Student: The target is a BACON domain-containing protein from Alistipes: MPLAACDDNNPETTDSAVVYTAEGSVNAGDVEKSITLYTTCDWTAAGDEWIMVEPAGGSRGIFAVRLSFGANGTGSPRTGTVTFTAGSCKETYTFTQKAE

The starting nanobody, numbered sequentially along its chain, is: EVQLVESGGGVVQPGRSLRLSCAASGFTLSDYSNHWVRQAPGKGLEWIGNIDSSGDTNYNPSLKSLVTISRDDSTNTLYLQMNSLRAEDTAIYYCARLDFSSGPGMQNYWGKGTLVTVSS

Structure prediction before any mutation:
Amino acid sequence: MPLAACDDNNPETTDSAVVYTAEGSVNAGDVEKSITLYTTCDWTAAGDEWIMVEPAGGSRGIFAVRLSFGANGTGSPRTGTVTFTAGSCKETYTFTQKAE
Amino acid sequence: EVQLVESGGGVVQPGRSLRLSCAASGFTLSDYSNHWVRQAPGKGLEWIGNIDSSGDTNYNPSLKSLVTISRDDSTNTLYLQMNSLRAEDTAIYYCARLDFSSGPGMQNYWGKGTLVTVSS
Repeated sequence: MPLAACDDNNPETTDSAVVYTAEGSVNAGDVEKSITLYTTCDWTAAGDEWIMVEPAGGSRGIFAVRLSFGANGTGSPRTGTVTFTAGSCKETYTFTQKAE
Repeated sequence: EVQLVESGGGVVQPGRSLRLSCAASGFTLSDYSNHWVRQAPGKGLEWIGNIDSSGDTNYNPSLKSLVTISRDDSTNTLYLQMNSLRAEDTAIYYCARLDFSSGPGMQNYWGKGTLVTVSS
């Protein structure tokens, strides 16, 4: 459930960011993935250079977040990392995109 | 105008089942991803799951065996079936339409919630 690490403008409790979507892999030809994020304060998101994150930030609440990354033409599996920052708290989400 | 109205809450005994409804108006449920979320007394929000426009469902891993989300397109109604209820399932249950929008005035819509109390 909520982590006790993000203490920002929330007057009630110290919580953080939780990604409800399990980590795992996607196929080489997949171009996007949706995840569900919960935060207790304002947040921003940043992914590896090859990953676009939409939305890249918001207020507290529950959000559907789209990760867009294109097909994997590199010839090897690649690991994507997206970091969500909510106050002083950081939560990372990783996934593997398989090779062709 | 977009509205989501939950119903079906009430007091139930542990071990029982309960189905919640969410009547949507002002939009067609099957065009969006629609979600169930709950908030227990004194706790934060807990995502239960969603059903997307394709009809695919995803669930919070900790609740997956206990809940089922479905949609009736003919009545534009979202359902949450809950089984084997326990005291920790006591919460206000909300339905929500969550969009990928990120700017000010984000297009997330929530119902007012329906209270479920699981008590012996």

Tutor: All structures and effects here are computed, not measured by experiment.

Student: Which way does affinity move with the binder mutations Ser102Thr/Met106Gly?

Tutor: It is predicted to stay about level, so the starting design remains our reference. In CDR3, Thr102 gains packing on target Glu54, while Gly106 gives up methionine's contact with target Phe63, and the pose shifts. Gain and loss may cancel.

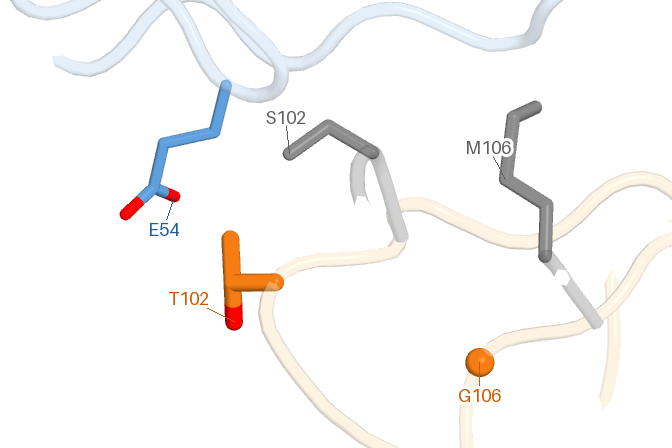
Ser102Thr/Met106Gly near target Glu54, with the old binder laid onto the new pose, old side chains gray, new ones orange and target residues blue. The close-ups each come from a single predicted structure, whose polar contacts are dashed; the text follows the consensus of the predictions, so the two can differ.

Student: Does Ser33Thr improve the fit?

Tutor: No, predicted binding worsens. Ser33 in CDR1 has no stable target contact, and the variant cannot be placed confidently, so contacts don't explain the cost of the extra methyl group.

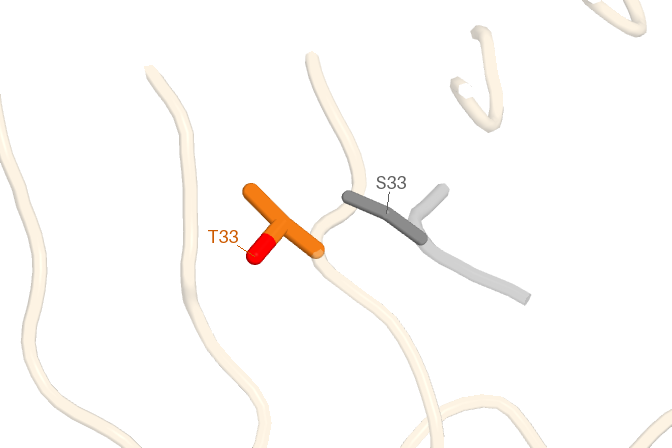
Ser33Thr, with no target residue near enough to draw.

Student: Assume Leu98Val/Phe100Val/Ser101Ala/Asn108Val were introduced. Is binding predicted to drop?

Tutor: Yes, steeply, with no reliable pose. In the reference's CDR3, Leu98 rests on target Ile62 and Phe100 covers target Ala64, Val65 and Arg66, while Ser101 and Asn108 only graze the surface. Shorter side chains may lose that packing, but this trial cannot assign blame.

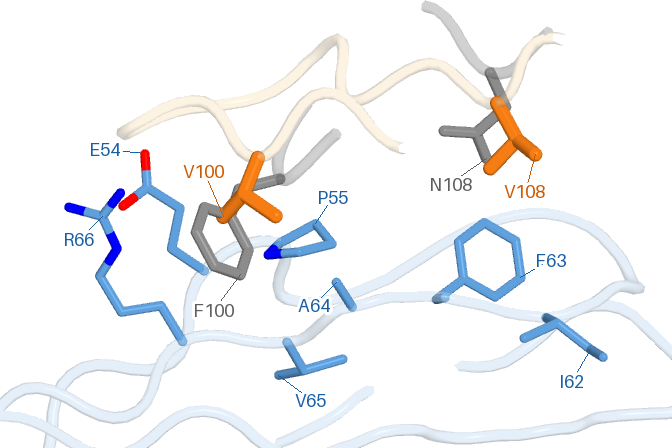
Phe100Val/Asn108Val laid onto the earlier pose, near target Glu54, Pro55 and Ile62 through Arg66.

Student: Can Leu98Val alone out-bind the reference?

Tutor: No, it is predicted to fall far short, and its placement is uncertain. Valine is still hydrophobic, but it is shorter and branches nearer the backbone, so it may fail to meet target Ile62 as leucine does.

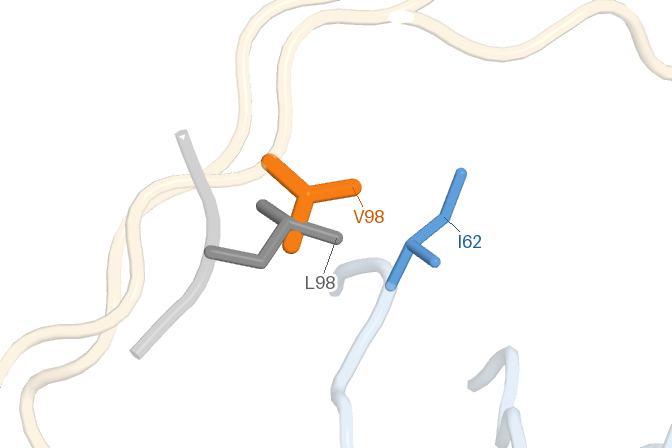
Leu98Val beside target Ile62.

Student: Would Asp99Tyr/Asn108Glu help or hurt?

Tutor: It is predicted to hurt badly. Asp99 only brushes target Ala64, as Asn108 does target Ile62 and Phe63. A bulky ring or a relocated negative charge might disturb the loop, but without a dependable pose that is conjecture.

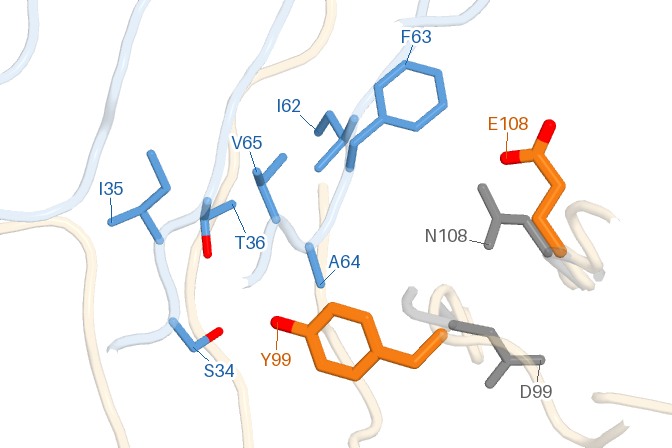
Asp99Tyr/Asn108Glu laid onto the earlier pose, near target Ser34 through Thr36 and Ile62 through Val65.

Student: Where does affinity go with Leu98Tyr/Asp99Tyr/Ser101Asn/Ser102Leu?

Tutor: Sharply downward in the prediction, with no clear binding arrangement. Of the residues replaced, only Leu98 packs firmly, against target Ile62. Every replacement is larger, so crowding is plausible.

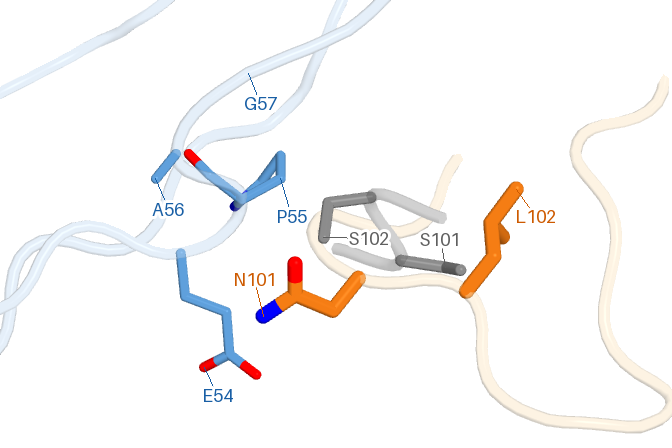
Ser101Asn/Ser102Leu laid onto the earlier pose, near target Glu54 through Gly57.

Student: Does Leu98Glu improve complementarity?

Tutor: No, modelled binding becomes much worse, and no trustworthy pose emerges. A carboxylate replaces the hydrocarbon lying against target Ile62, which suggests that this reference depends on that nonpolar contact.

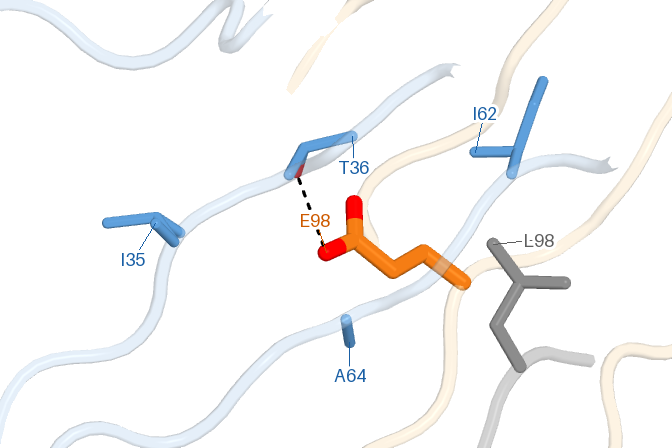
Leu98Glu with target Ile35, Thr36, Ile62 and Ala64.

Student: Suppose Asp31Ser/Ser33Thr/Asn58Ala/Ser102Gly were introduced. Would binding drop?

Tutor: Yes, a large drop is predicted. These positions span all three CDRs, but none touches the target steadily and the variant's pose is uncertain, so contacts offer no explanation. Ser33Thr, unfavorable alone, may contribute.

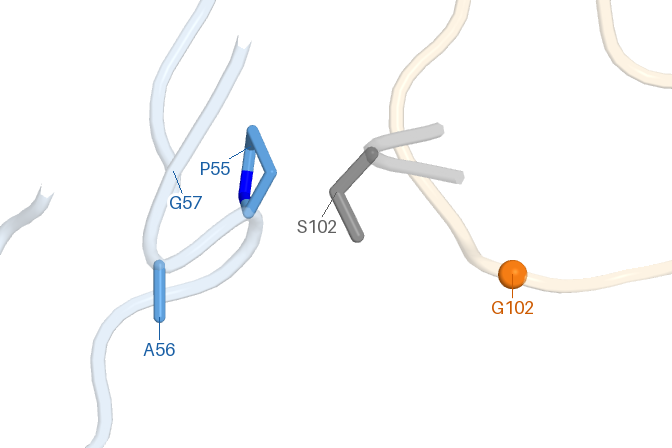
Ser102Gly laid onto the earlier pose, near target Pro55, Ala56 and Gly57.

Student: Can Leu98Glu/Asn108Gly beat the reference?

Tutor: No, its computed binding is far weaker, without a convincing pose. Leucine's packing on target Ile62 is again removed, and stripping away the Asn108 side chain, which skims target Ile62 and Phe63, brings no rescue.

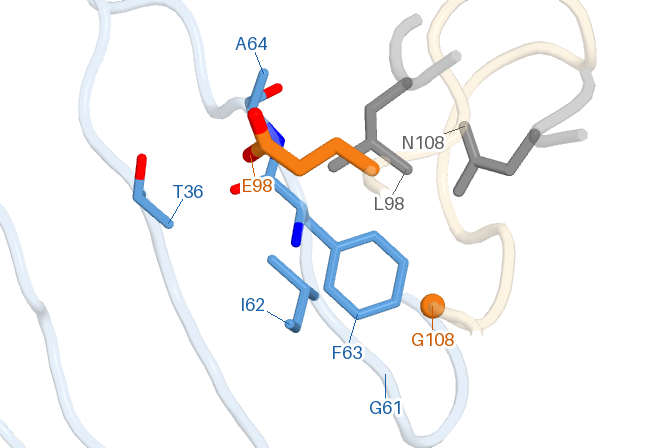
Leu98Glu/Asn108Gly with target Thr36 and Gly61 through Ala64.

Student: Would Leu98Gly/Phe100Val/Ser102His/Asn108Trp help or hurt?

Tutor: Hurt, and severely, according to the prediction. It removes the leucine on target Ile62 and the ring over target Ala64 through Arg66. Added bulk at 102 and 108 apparently cannot compensate, and the binder finds no definite position.

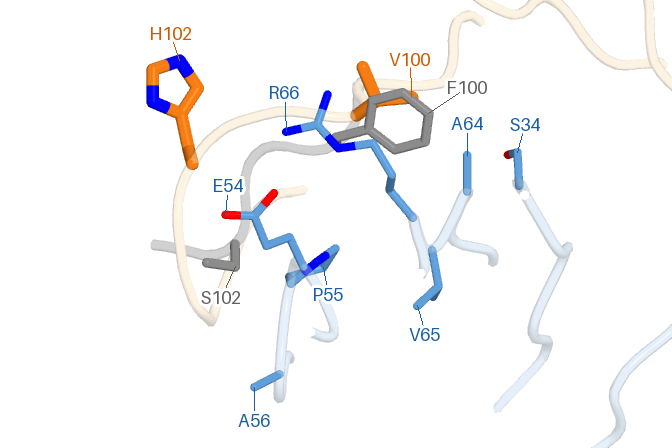
Phe100Val/Ser102His with target Ser34, Glu54 through Ala56, and Ala64 through Arg66.

Student: Which direction does affinity take with Leu98Ala?

Tutor: Predicted affinity falls a long way, leaving the pose in doubt. Alanine's methyl probably cannot reach target Ile62. As with valine, being nonpolar seems insufficient here without leucine's length.

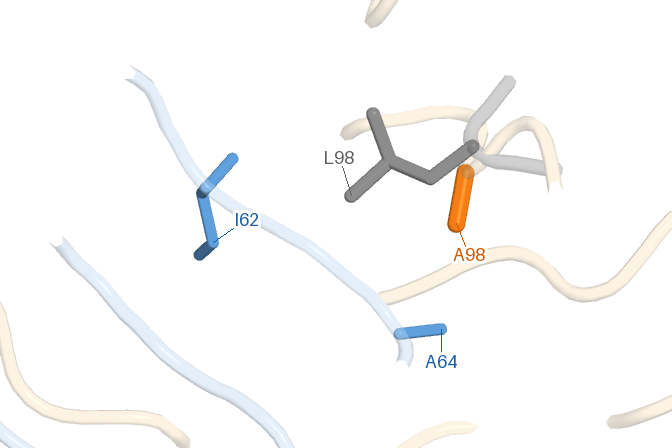
Leu98Ala with target Ile62 and Ala64.

Student: Does Gln107Phe improve the fit?

Tutor: Yes, predicted binding improves greatly, and this becomes the reference. Gln107 in CDR3 has no lasting contact, whereas phenylalanine lies against target Ile62, Phe63 and Ala64. Covering that hydrophobic strand with a ring probably drives the gain.

The pose also shifts. In the binder's framework, Leu45 gains a backbone hydrogen bond to target Tyr20, Glu46 packs against that tyrosine, and Pro61 meets target Ala22. Binder Asn60 leaves target Tyr20, and Phe100 leaves target Val65.

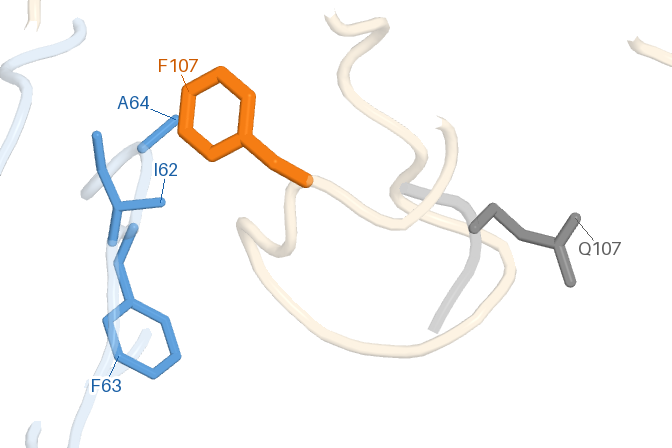
Gln107Phe with target Ile62, Phe63 and Ala64, the old binder laid onto the new pose.

Student: Assume Gly105Met were added. Is binding predicted to drop?

Tutor: Yes, heavily, and the pose becomes unreliable. Binder Gly105 forms a backbone-to-backbone hydrogen bond with target Ala64. A side chain may obstruct that close approach or disfavor the loop shape glycine allows.

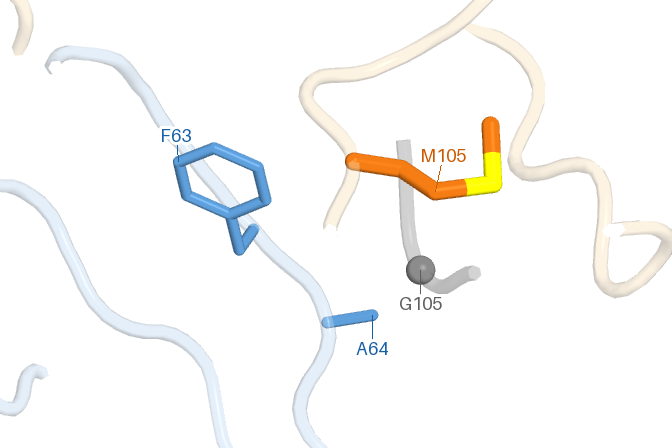
Gly105Met laid onto the earlier pose, near target Phe63 and Ala64.

Student: Can Met106Glu/Asn108Ala out-bind the reference?

Tutor: Yes, it is predicted to, and both mutations carry forward. Glu106 packs against target Phe63 as methionine does, perhaps through its methylene groups with the charge left in water. Position 108 has no steady contact before or after, and binder Phe100 loses its packing on target Arg66. These contacts don't explain the gain, and neither mutation can be credited alone.

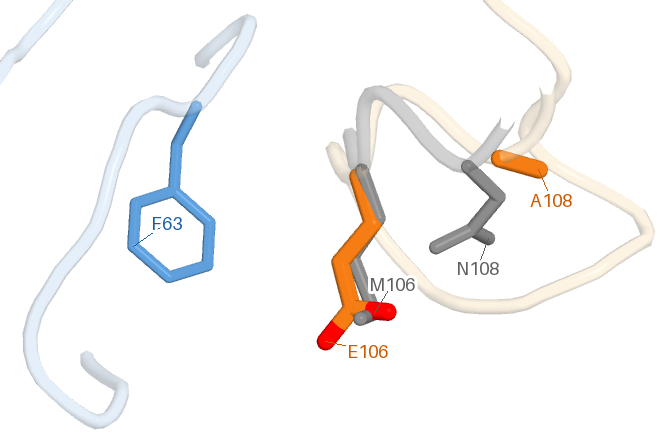
Met106Glu/Asn108Ala with target Phe63.

Student: Would Phe100Tyr/Gly105Met/Glu106Leu/Phe107Met help or hurt?

Tutor: It is expected to hurt greatly, with no secure placement. Phe100 now only grazes target Ala64, but Gly105 bonds to that residue's backbone, Glu106 meets target Phe63, and Phe107 covers target Ile62 and Phe63. Gly105Met might suffice to cause the loss, given its earlier effect.

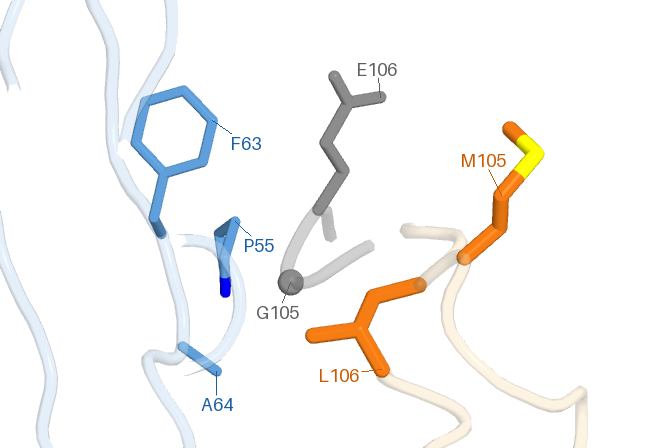
Gly105Met/Glu106Leu laid onto the earlier pose, near target Pro55, Phe63 and Ala64.

Student: Which way does affinity move with Leu98Glu on this reference?

Tutor: Predicted affinity hardly moves, so the mutation is not kept. Leu98 now rests on target Ala64, and glutamate preserves that contact, although binder Phe107 loses target Phe63. The contrast with the starting design suggests that leucine matters less once Phe107 covers target Ile62.

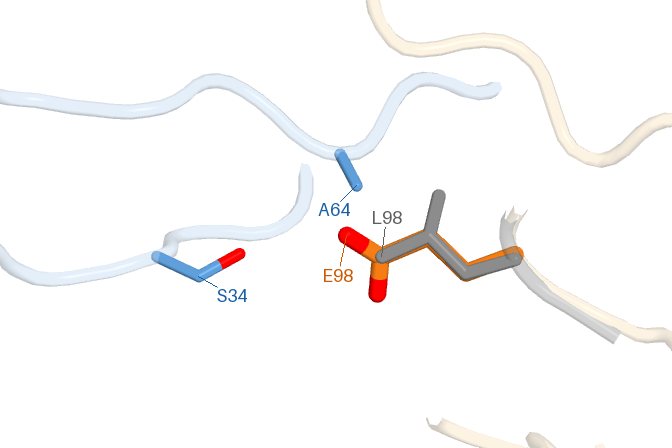
Leu98Glu with target Ser34 and Ala64.

Student: Does Ser33Thr/Ser54Gly/Leu98Glu/Asp99Ser improve complementarity?

Tutor: Yes, modelled binding improves, making this the reference. Glu98 keeps the packing on target Ala64, while binder positions 33, 54 and 99 make no steady contact before or after. Elsewhere, Ser102 gains a backbone hydrogen bond to target Arg66, the backbones of Phe107 and target Ile62 become hydrogen-bonded, and Leu45 stops packing on that isoleucine. CDR3 may settle better along the strand, but no single mutation can claim the gain.

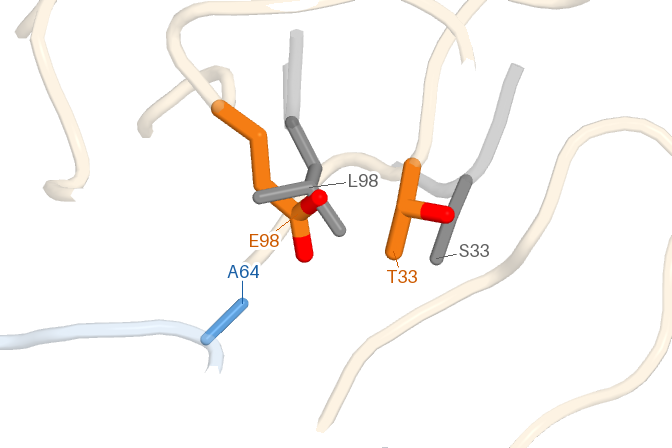
Ser33Thr/Leu98Glu with target Ala64.

Student: Which design is best overall?

Tutor: This latest one, predicted to bind far better than the start, with a confidently modelled interface. It carries Ser33Thr/Ser54Gly/Leu98Glu/Asp99Ser/Met106Glu/Gln107Phe/Asn108Ala, giving: EVQLVESGGGVVQPGRSLRLSCAASGFTLSDYTNHWVRQAPGKGLEWIGNIDSGGDTNYNPSLKSLVTISRDDSTNTLYLQMNSLRAEDTAIYYCARESFSSGPGEFAYWGKGTLVTVSS

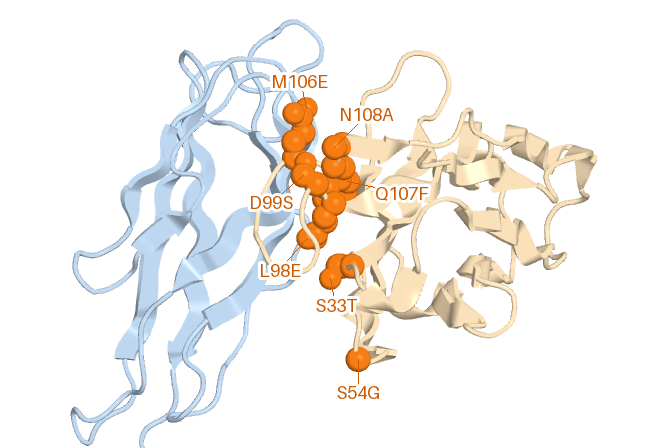
The whole final complex, with the target pale blue, the binder pale orange and side chains that differ from the start as orange spheres.

Student: What does this target want from a binder?

Tutor: The predictions favor nonpolar cover and backbone hydrogen bonds along the target strand from Ile62 to Arg66. In CDR3, that means an aromatic ring at 107, glycine at 105, and a side chain at 106 long enough to lie on target Phe63. Binder Pro104 adds packing on target Glu54, Pro55 and Arg66, and Ser102 bonds to that arginine.

The framework, never mutated here, supplies the rest. Its hydrophobic Val37, Trp47 and Trp110 gather around target Ile62, Leu45 hydrogen-bonds through its backbone to target Tyr20 and Tyr38, and Glu46 and Trp47 lie against target Tyr20.

The predictions argue against bulk at binder position 105, and against shortening or charging Leu98 while it packs on target Ile62. Glutamate there is tolerated in the later designs carrying Phe107, so a mutation is worth judging afresh when the pose changes.